# Shaping a minibinder against a Nocardia ESAT-6-like protein

Our target was an ESAT-6-like protein from Nocardia.

Target sequence: MAHQILQVGLAQLRRGASRFAEHHGDLSGVMADIHRGHDRLQDTWSGASADAIHEVWDALHPRVRAHIDRITTHAEHLNSAATTYQSIDSDNASDIGGTAAQRKV

Starting binder: DDDDDDDDDDDLAKWAFALIRFVIRFGKFAVDMLNIISAVPNDDNDEIIKAAEELYDLAKEVAPIAYLLLKLVNKLKKDDDDDD

Predicted complex (target, then binder):
């Protein structure tokens, strides 16, 4: 029972880390498109509306960048957690068997 | 100067749709993050939860920009009145 629940959680953590890596790439790409499109609009569309939107995006851009950059950190944490849980599960099986051969540390 | 605004209208619409796409992609990431939180014991969830809240907050700020641009494109289309 506990091993099956832990194995499902491990699979979800590792798949989540892969999904986070994909989201990092997707969000980075869309943000770059938005930034370039905004810069092009500043050249071709002028007036108070264009200036107001530029100010909003300029304030928002570094926050969005920071969140996107942190996604890779979260992916690394998910993979590290999965490795730790997998190691704990192996230690528990070894303790039940009474043999320490599976613990190489 | 005065007659070449049509290219600008297309760029406005494209930029607005790109902003909307970002909000949607950002929401999908937040949902995936919340799903993973439910699979992980409580120890590391605080950092992921904080990141999801920050991302969600930024998505809310980006959405009004896209909506504003869509309204401007609609206005320019109305002025042309050629059923583009």
């Amino acid at each position: 029972m506990a091993h099956q629940i832990l194995q499902v959680g491990l699979a979800q953590l590792r798949r989540g880390a892969s999904r986070f890596a994909e989201h990092h790439g997707d969000l980075s790409g869309v943000m770059a498109d938005i930034h370039r499109g905004h810069d092009r609009l500043q050249d071709t569309w002028s007036g108070a509306s264009a200036d107001a939107i530029h100010e909003v995006w300029d304030a928002l851009h570094p926050r969005v960048r920071a969140h996107i950059d942190r996604i890779t950190t979260h992916a690394e944490h998910l993979n590290s957690a999965a490795t730790t849980y997998q190691s704990i599960d192996s230690d528990n099986a070894s303790d039940i068997g009474g043999t320490a051969a599976q613990r190489k540390v | 100067d005065d007659d070449d605004d049509d290219d600008d209208d297309d760029d406005l619409a494209k930029w607005a749709f790109a902003l909307i796409r970002f909000v949607i992609r950002f929401g999908k990431f937040a949902v995936d993050m919340l799903n993973i939180i439910s699979a992980v014991p409580n120890d590391d969830n605080d950092e992921i939860i904080k990141a999801a809240e920050e991302l969600y907050d930024l998505a809310k700020e980006v959405a009004p920009i896209a909506y504003l641009l869509l309204k401007l494109v609609n206005k320019l289309k109305k002025d042309d009145d050629d059923d583009d």

Every structure and outcome here was computed from models of the interface, and none was measured.

## 1. E54I, I65E and L69G

We began on the binder's second helix, where Glu54 hydrogen-bonded to the target's His67, Ile65 touched its Val56, and Leu69 its Ile53. Predicted affinity decreased, so the start remained our working design.

Ile54 reached the target's Arg70 and His74, Glu65 lay against its Trp57 and Leu60, and Gly69 had no steady partner. Putting charge beside hydrophobic residues and removing a leucine were plausible costs.

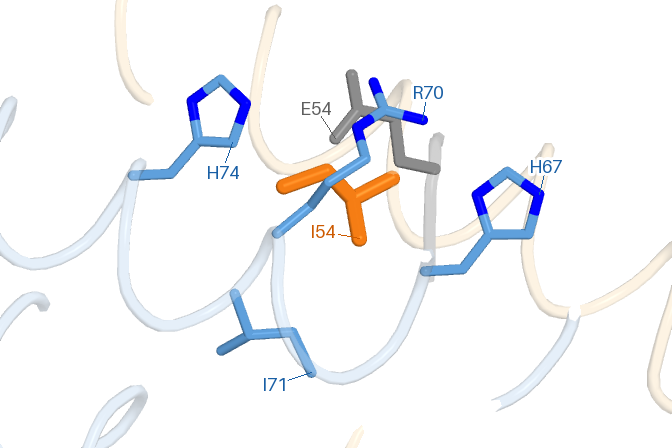
E54I near target His67, Arg70, Ile71 and His74, with the old binder laid onto the new pose (old side chain gray, new orange, target residues blue). Dashes in these pictures mark polar contacts in a single prediction; some don't hold up in repeat predictions, and the text doesn't count them.

## 2. D11E, W15M and F22N

On the first helix, Asp11 only grazed the target. Trp15 lay among the target's Ile34, Gly37, His38, Leu41 and Ile53, hydrogen-bonding to Ile34's backbone, while Phe22 covered its Leu27, Val30, Met31, Ile34, Val64 and Ile68.

This design was a far poorer predicted binder, with no reliable placement on the target. Losing both aromatic rings probably removed much of its hydrophobic footing.

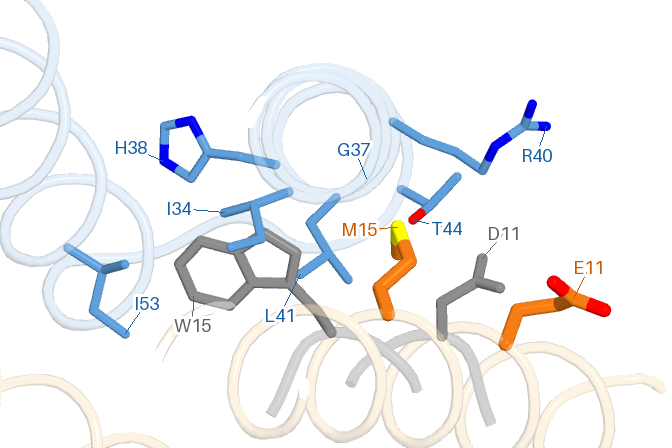
W15M and D11E laid onto the earlier pose, near target Ile34, His38, Arg40 and Leu41.

## 3. D44I, K50E and E54I

The binder's Asp44 brushed the target's Ala81, Lys50 had no steady partner, and Glu54 bonded to target His67. With these changes, predicted affinity increased, and we had a new working design.

Ile44 met the target's Leu13, Glu50 hydrogen-bonded to its His74 and His77, and Ile54 covered its Arg70, Ile71 and His74. Added nonpolar contact and hydrogen bonds may both have helped. E54I had now appeared on both sides of the ledger, so its own effect was unclear.

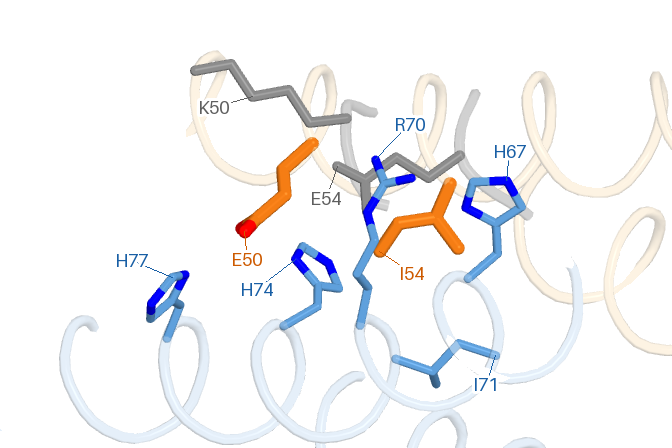
E54I and K50E near target His67, Arg70, Ile71, His74 and His77, with the old binder laid onto the new pose.

## 4. A18V

Next came the binder's Ala18, which rested on the target's Ile34. The design was predicted to bind far more weakly.

Valine kept that contact and added target Asp33, but the binder's Glu47, Glu50 and Tyr67 lost contacts elsewhere. Valine branches close to the backbone, which may have fitted awkwardly in this helix, though the local contacts did not explain so large a drop.

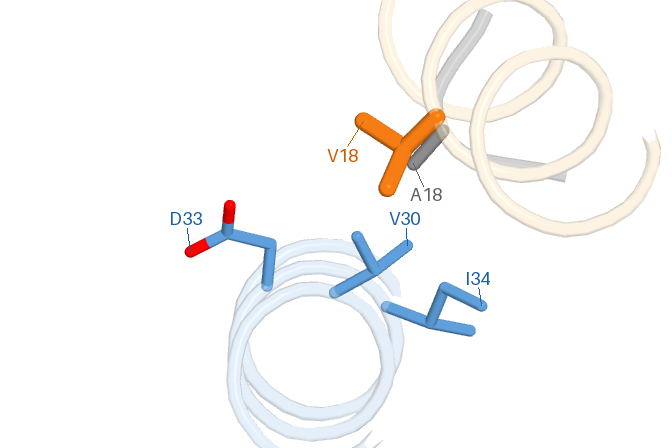
A18V beside target Val30, Asp33 and Ile34.

## 5. K75V

The binder's Lys75 leaned on the target's Trp45. Predicted affinity held steady, and we kept the lysine. Valine touched the same ring, suggesting that nonpolar contact served here with or without a charge.

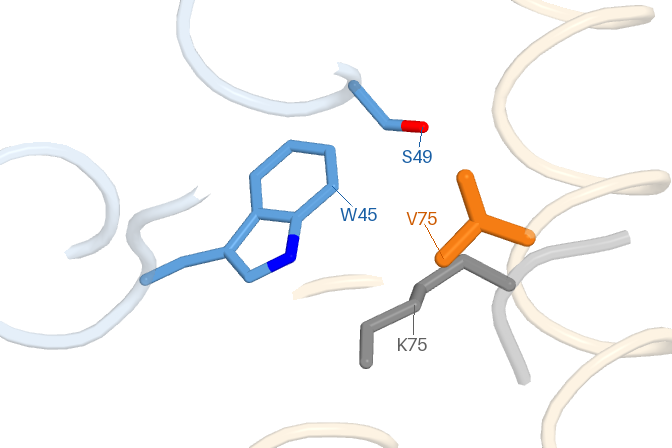
K75V beside target Trp45 and Ser49.

## 6. F22L

What about leucine for the binder's Phe22, on that hydrophobic patch spanning target Leu27 to Ile68? Predicted affinity was about the same, and the working design stood.

Leucine retained only the target's Val30, Met31 and Ile34. However, the binder's Arg25 and Phe26 picked up target Leu27, perhaps compensating for the missing ring.

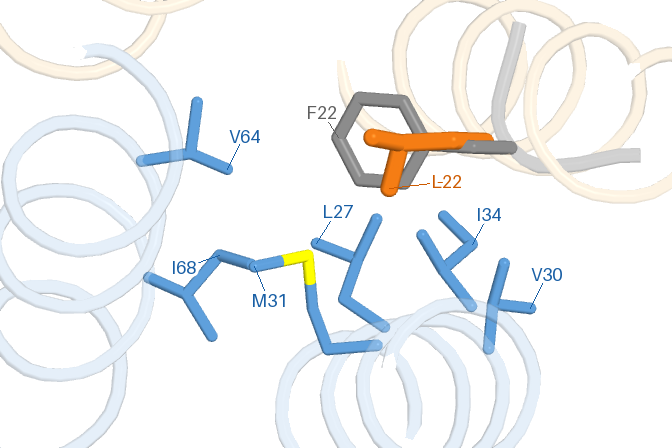
F22L among target Leu27, Val30, Met31, Ile34, Val64 and Ile68.

## 7. F22K, I36Y and L55A

Here Phe22 changed along with Ile36, which touched the target's Gly16, Arg19 and Phe20, and Leu55, which had no steady partner. Predicted affinity fell sharply.

The binder shifted. Lys22 lay toward the target's Asp26, Tyr36 hydrogen-bonded to its Gln12, and Ala55 remained unengaged. The binder's Trp15 lost its hydrogen bond. A charge on the hydrophobic patch was a likely culprit, though it was not tested alone.

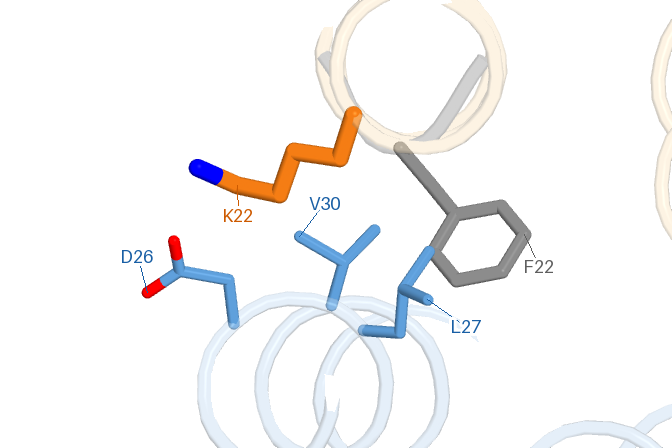
F22K near target Asp26, Leu27 and Val30, with the old binder laid onto the new pose.

## 8. A39K

The backbone of the binder's Ala39 hydrogen-bonded to the target's Gln12. Lysine left predicted affinity essentially unchanged and was not adopted. It scarcely reached Gln12, so the lost bond apparently mattered little.

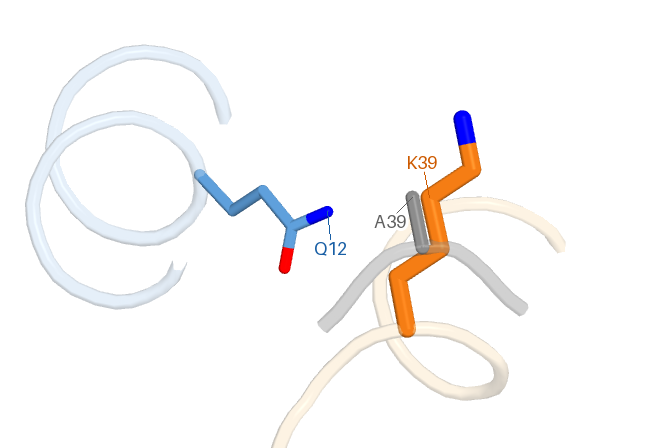
A39K beside target Gln12.

## 9. L19A, E47P and E50N

The binder's Leu19 touched target Ile34, Glu47 touched target Leu78, and Glu50 bonded to the target's His74 and His77. The result was a much poorer predicted binder.

All three replacements made only glancing contact. Shorter side chains probably weakened both helices' hold, and proline may also have disturbed the second helix.

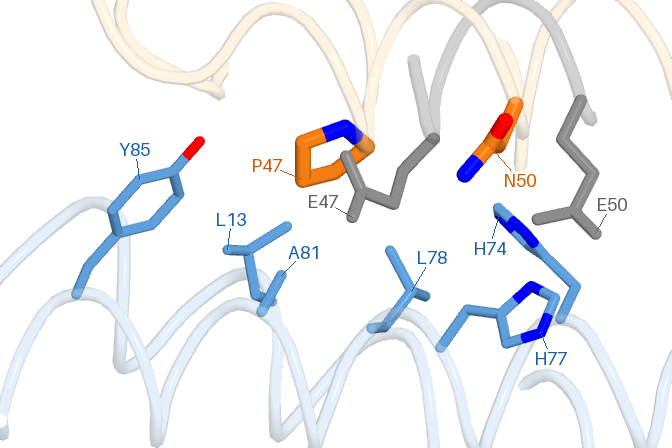
E47P and E50N near target His74, His77, Leu78 and Ala81.

## 10. A18L, F29L and L55S

Ala18 sat on the target's Ile34, Phe29 spanned its Phe20, His23, Leu27 and Ile71, and Leu55 lacked a steady partner. This design was predicted to bind more tightly and became the working design.

In a shifted pose, Leu18 touched the target's Asp33 and Ile34, Leu29 kept its His23 and Ile71, and Ser55 hydrogen-bonded to its His67. The binder's Leu19 also reached target Trp57. We could not divide the credit. Notice, though, that leucine at 18 had the same partners as valine, hinting that shape or the shifted pose made the difference.

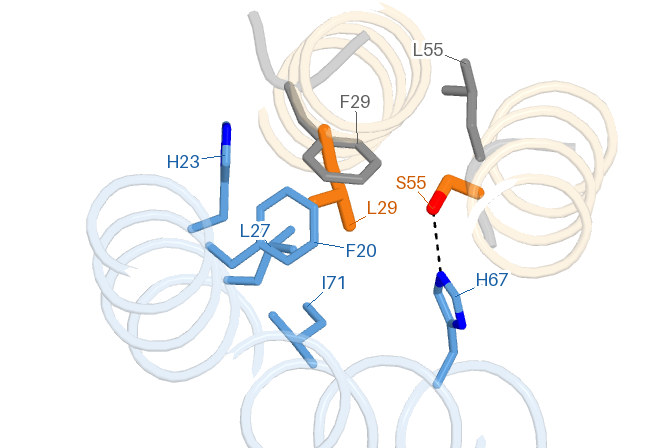
F29L and L55S near target Phe20, His23, Leu27, His67 and Ile71.

## 11. L12G, L29E and P41F

The binder's Leu12 lay on the target's Leu41 and Trp45, Leu29 on its His23 and Ile71, and Pro41 on its Leu13, Ala81 and Tyr85. Predicted affinity decreased steeply.

The pose moved, Gly12 nearly lost contact, and Phe41 touched the target's Leu13 and Leu78. Glu29 hydrogen-bonded to target His23 but approached target Asp26. Lost packing and repulsion between like charges could both have contributed.

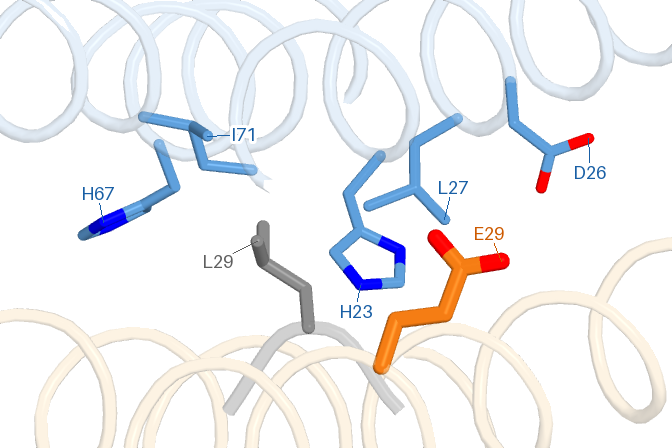
L29E near target His23, Asp26, Leu27, His67 and Ile71.

## 12. F22L

We returned to the binder's Phe22, whose patch now included the target's Trp57. This time leucine gave a better predicted binder, and it joined the working design.

Leu22 gave up the target's Leu27 and Ile68 but held its Val30, Met31, Ile34, Trp57 and Val64, reaching further than in design 6. The changes in design 10 may have made the smaller side chain a better fit.

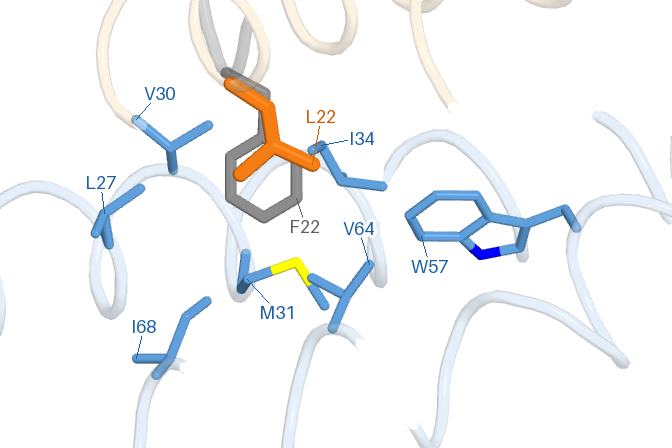
F22L among target Leu27, Val30, Met31, Ile34, Trp57, Val64 and Ile68.

## 13. A51I

The binder's Ala51 touched the target's His74, and its backbone hydrogen-bonded to target His67. With isoleucine, the design was predicted to bind more weakly.

Ile51 added target Phe20 but lost the hydrogen bond, while the binder's Pro41 slipped off target Leu13 and Ala81. Extra bulk may have nudged the nearby loop out of place.

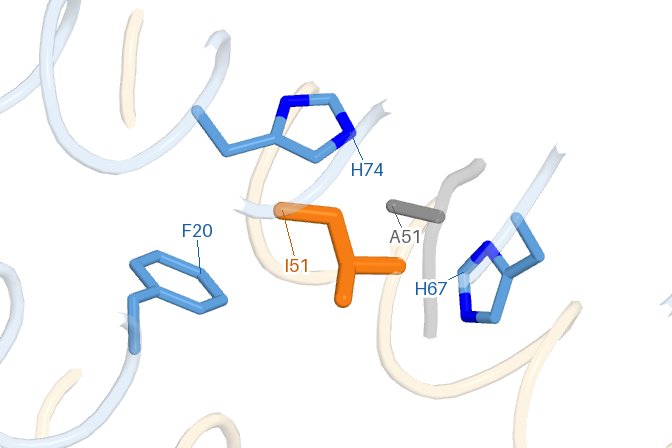
A51I among target Phe20, His67 and His74.

## 14. L29N, I36T and V40L

Leu29 touched the target's His23 and Ile71, Ile36 its Gln12, and Val40 only skimmed the surface. Together, the changes lowered predicted affinity.

Thr36 found the target's Gly16 and Leu78, and Leu40 its Gly9, Leu10 and Leu13. But Asn29 lost target Ile71, and the binder's Pro41 again lost target Leu13 and Ala81. Those losses perhaps outweighed the new contacts.

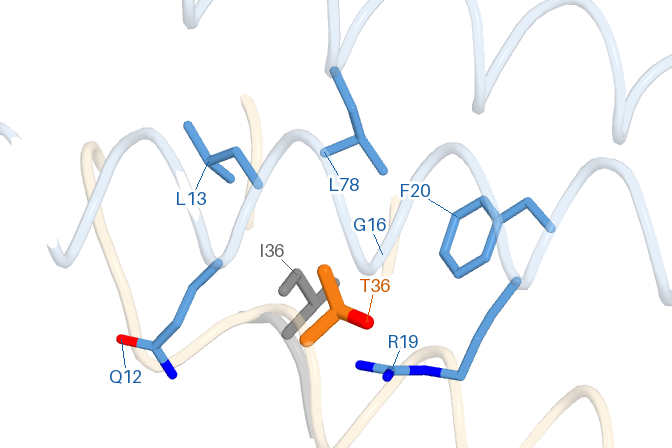
I36T near target Gln12, Leu13, Gly16, Arg19, Phe20 and Leu78.

## 15. P41G, A51I and L68M

Pro41 rested on the target's Leu13, Ala81 and Tyr85, Ala51 met its His67 and His74, and Leu68 grazed its Ile53. This combination was predicted to bind much more weakly.

Ile51 behaved as before, Met68 stayed marginal, and Gly41 merely brushed target Tyr85. Since A51I alone cost less, losing proline's packing and stiffness probably deepened the drop.

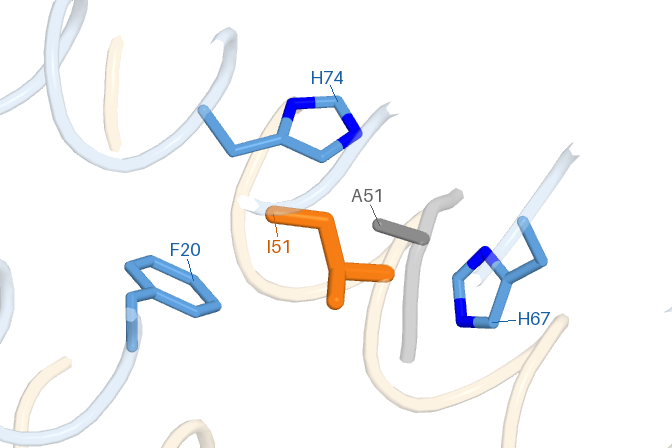
A51I, as modelled in design 15, beside target Phe20, His67 and His74.

## 16. D11Q, I48S and A51I

Asp11 formed a salt bridge with the target's Arg40, Ile48 lay on its His74 and Leu78, and Ala51 met its His67 and His74. We got a poorer predicted binder.

Gln11 touched target Arg40 without the charge pairing, and Ser48 traded packing for a hydrogen bond to target His74. Ile51 kept its backbone bond this time, yet the binder's Pro41 again left target Leu13, consistent with crowding at 51.

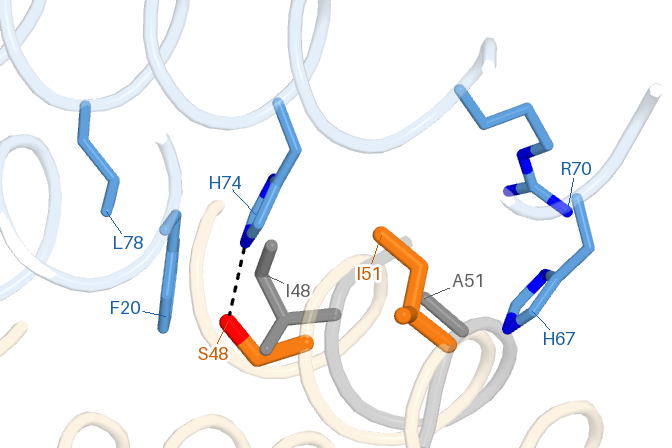
A51I and I48S near target Phe20, His67, Arg70, His74 and Leu78.

## 17. R21K, R25L and I65V

Arg21 touched the target's Val30, Arg25 salt-bridged to its Asp26, and Ile65 covered its Ile53, Val56 and Trp57. Predicted affinity barely moved, so the working design stayed.

Lys21 kept target Val30, Leu25 touched the target's Asp26, Leu27 and Val30, and Val65 kept only its Ile53. New nonpolar contact may have offset the losses.

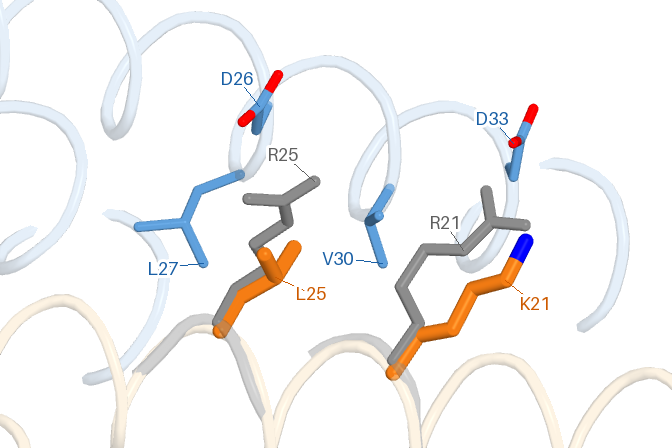
R25L and R21K near target Asp26, Leu27, Val30 and Asp33.

## What this target wants

Design 12 was the best, carrying A18L, F22L, F29L, D44I, K50E, E54I and L55S. It had a confidently modelled interface and was predicted to bind far more tightly than the start.

Final binder: DDDDDDDDDDDLAKWAFLLIRLVIRFGKLAVDMLNIISAVPNDINDEIIEAAEISYDLAKEVAPIAYLLLKLVNKLKKDDDDDD

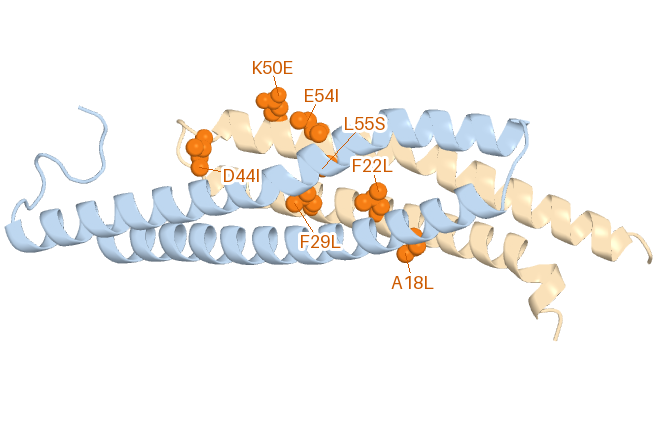
The final complex, with the target pale blue, the binder pale orange and side chains that differ from the start as orange spheres.

The predictions favored a hydrophobic stripe along the binder's first helix: Leu12 on the target's Leu41 and Trp45, Trp15 beside its Ile34 and His38, and leucines at 18, 19, 22 and 29, with Phe26 between them. The binder's Pro41, Ile44 and Ile48 covered the target's Leu13, Leu78 and Tyr85, while Leu58, Ile65 and Leu69 extended the packing along the second helix.

Polar partners accompanied that packing: binder Asp11 and Asp32 for target Arg40 and Arg19, and binder Glu47 and Ser55 for target His74, His77 and His67. Binder positions 39 and 75 tolerated the changes tried.

The clearest things to avoid were isoleucine at binder position 51, where alanine was preferred, and valine at 18. Designs with polar residues at 22 or 29, or glycine at 12, 41 or 69, also had lower predicted affinity, although those changes always came with others.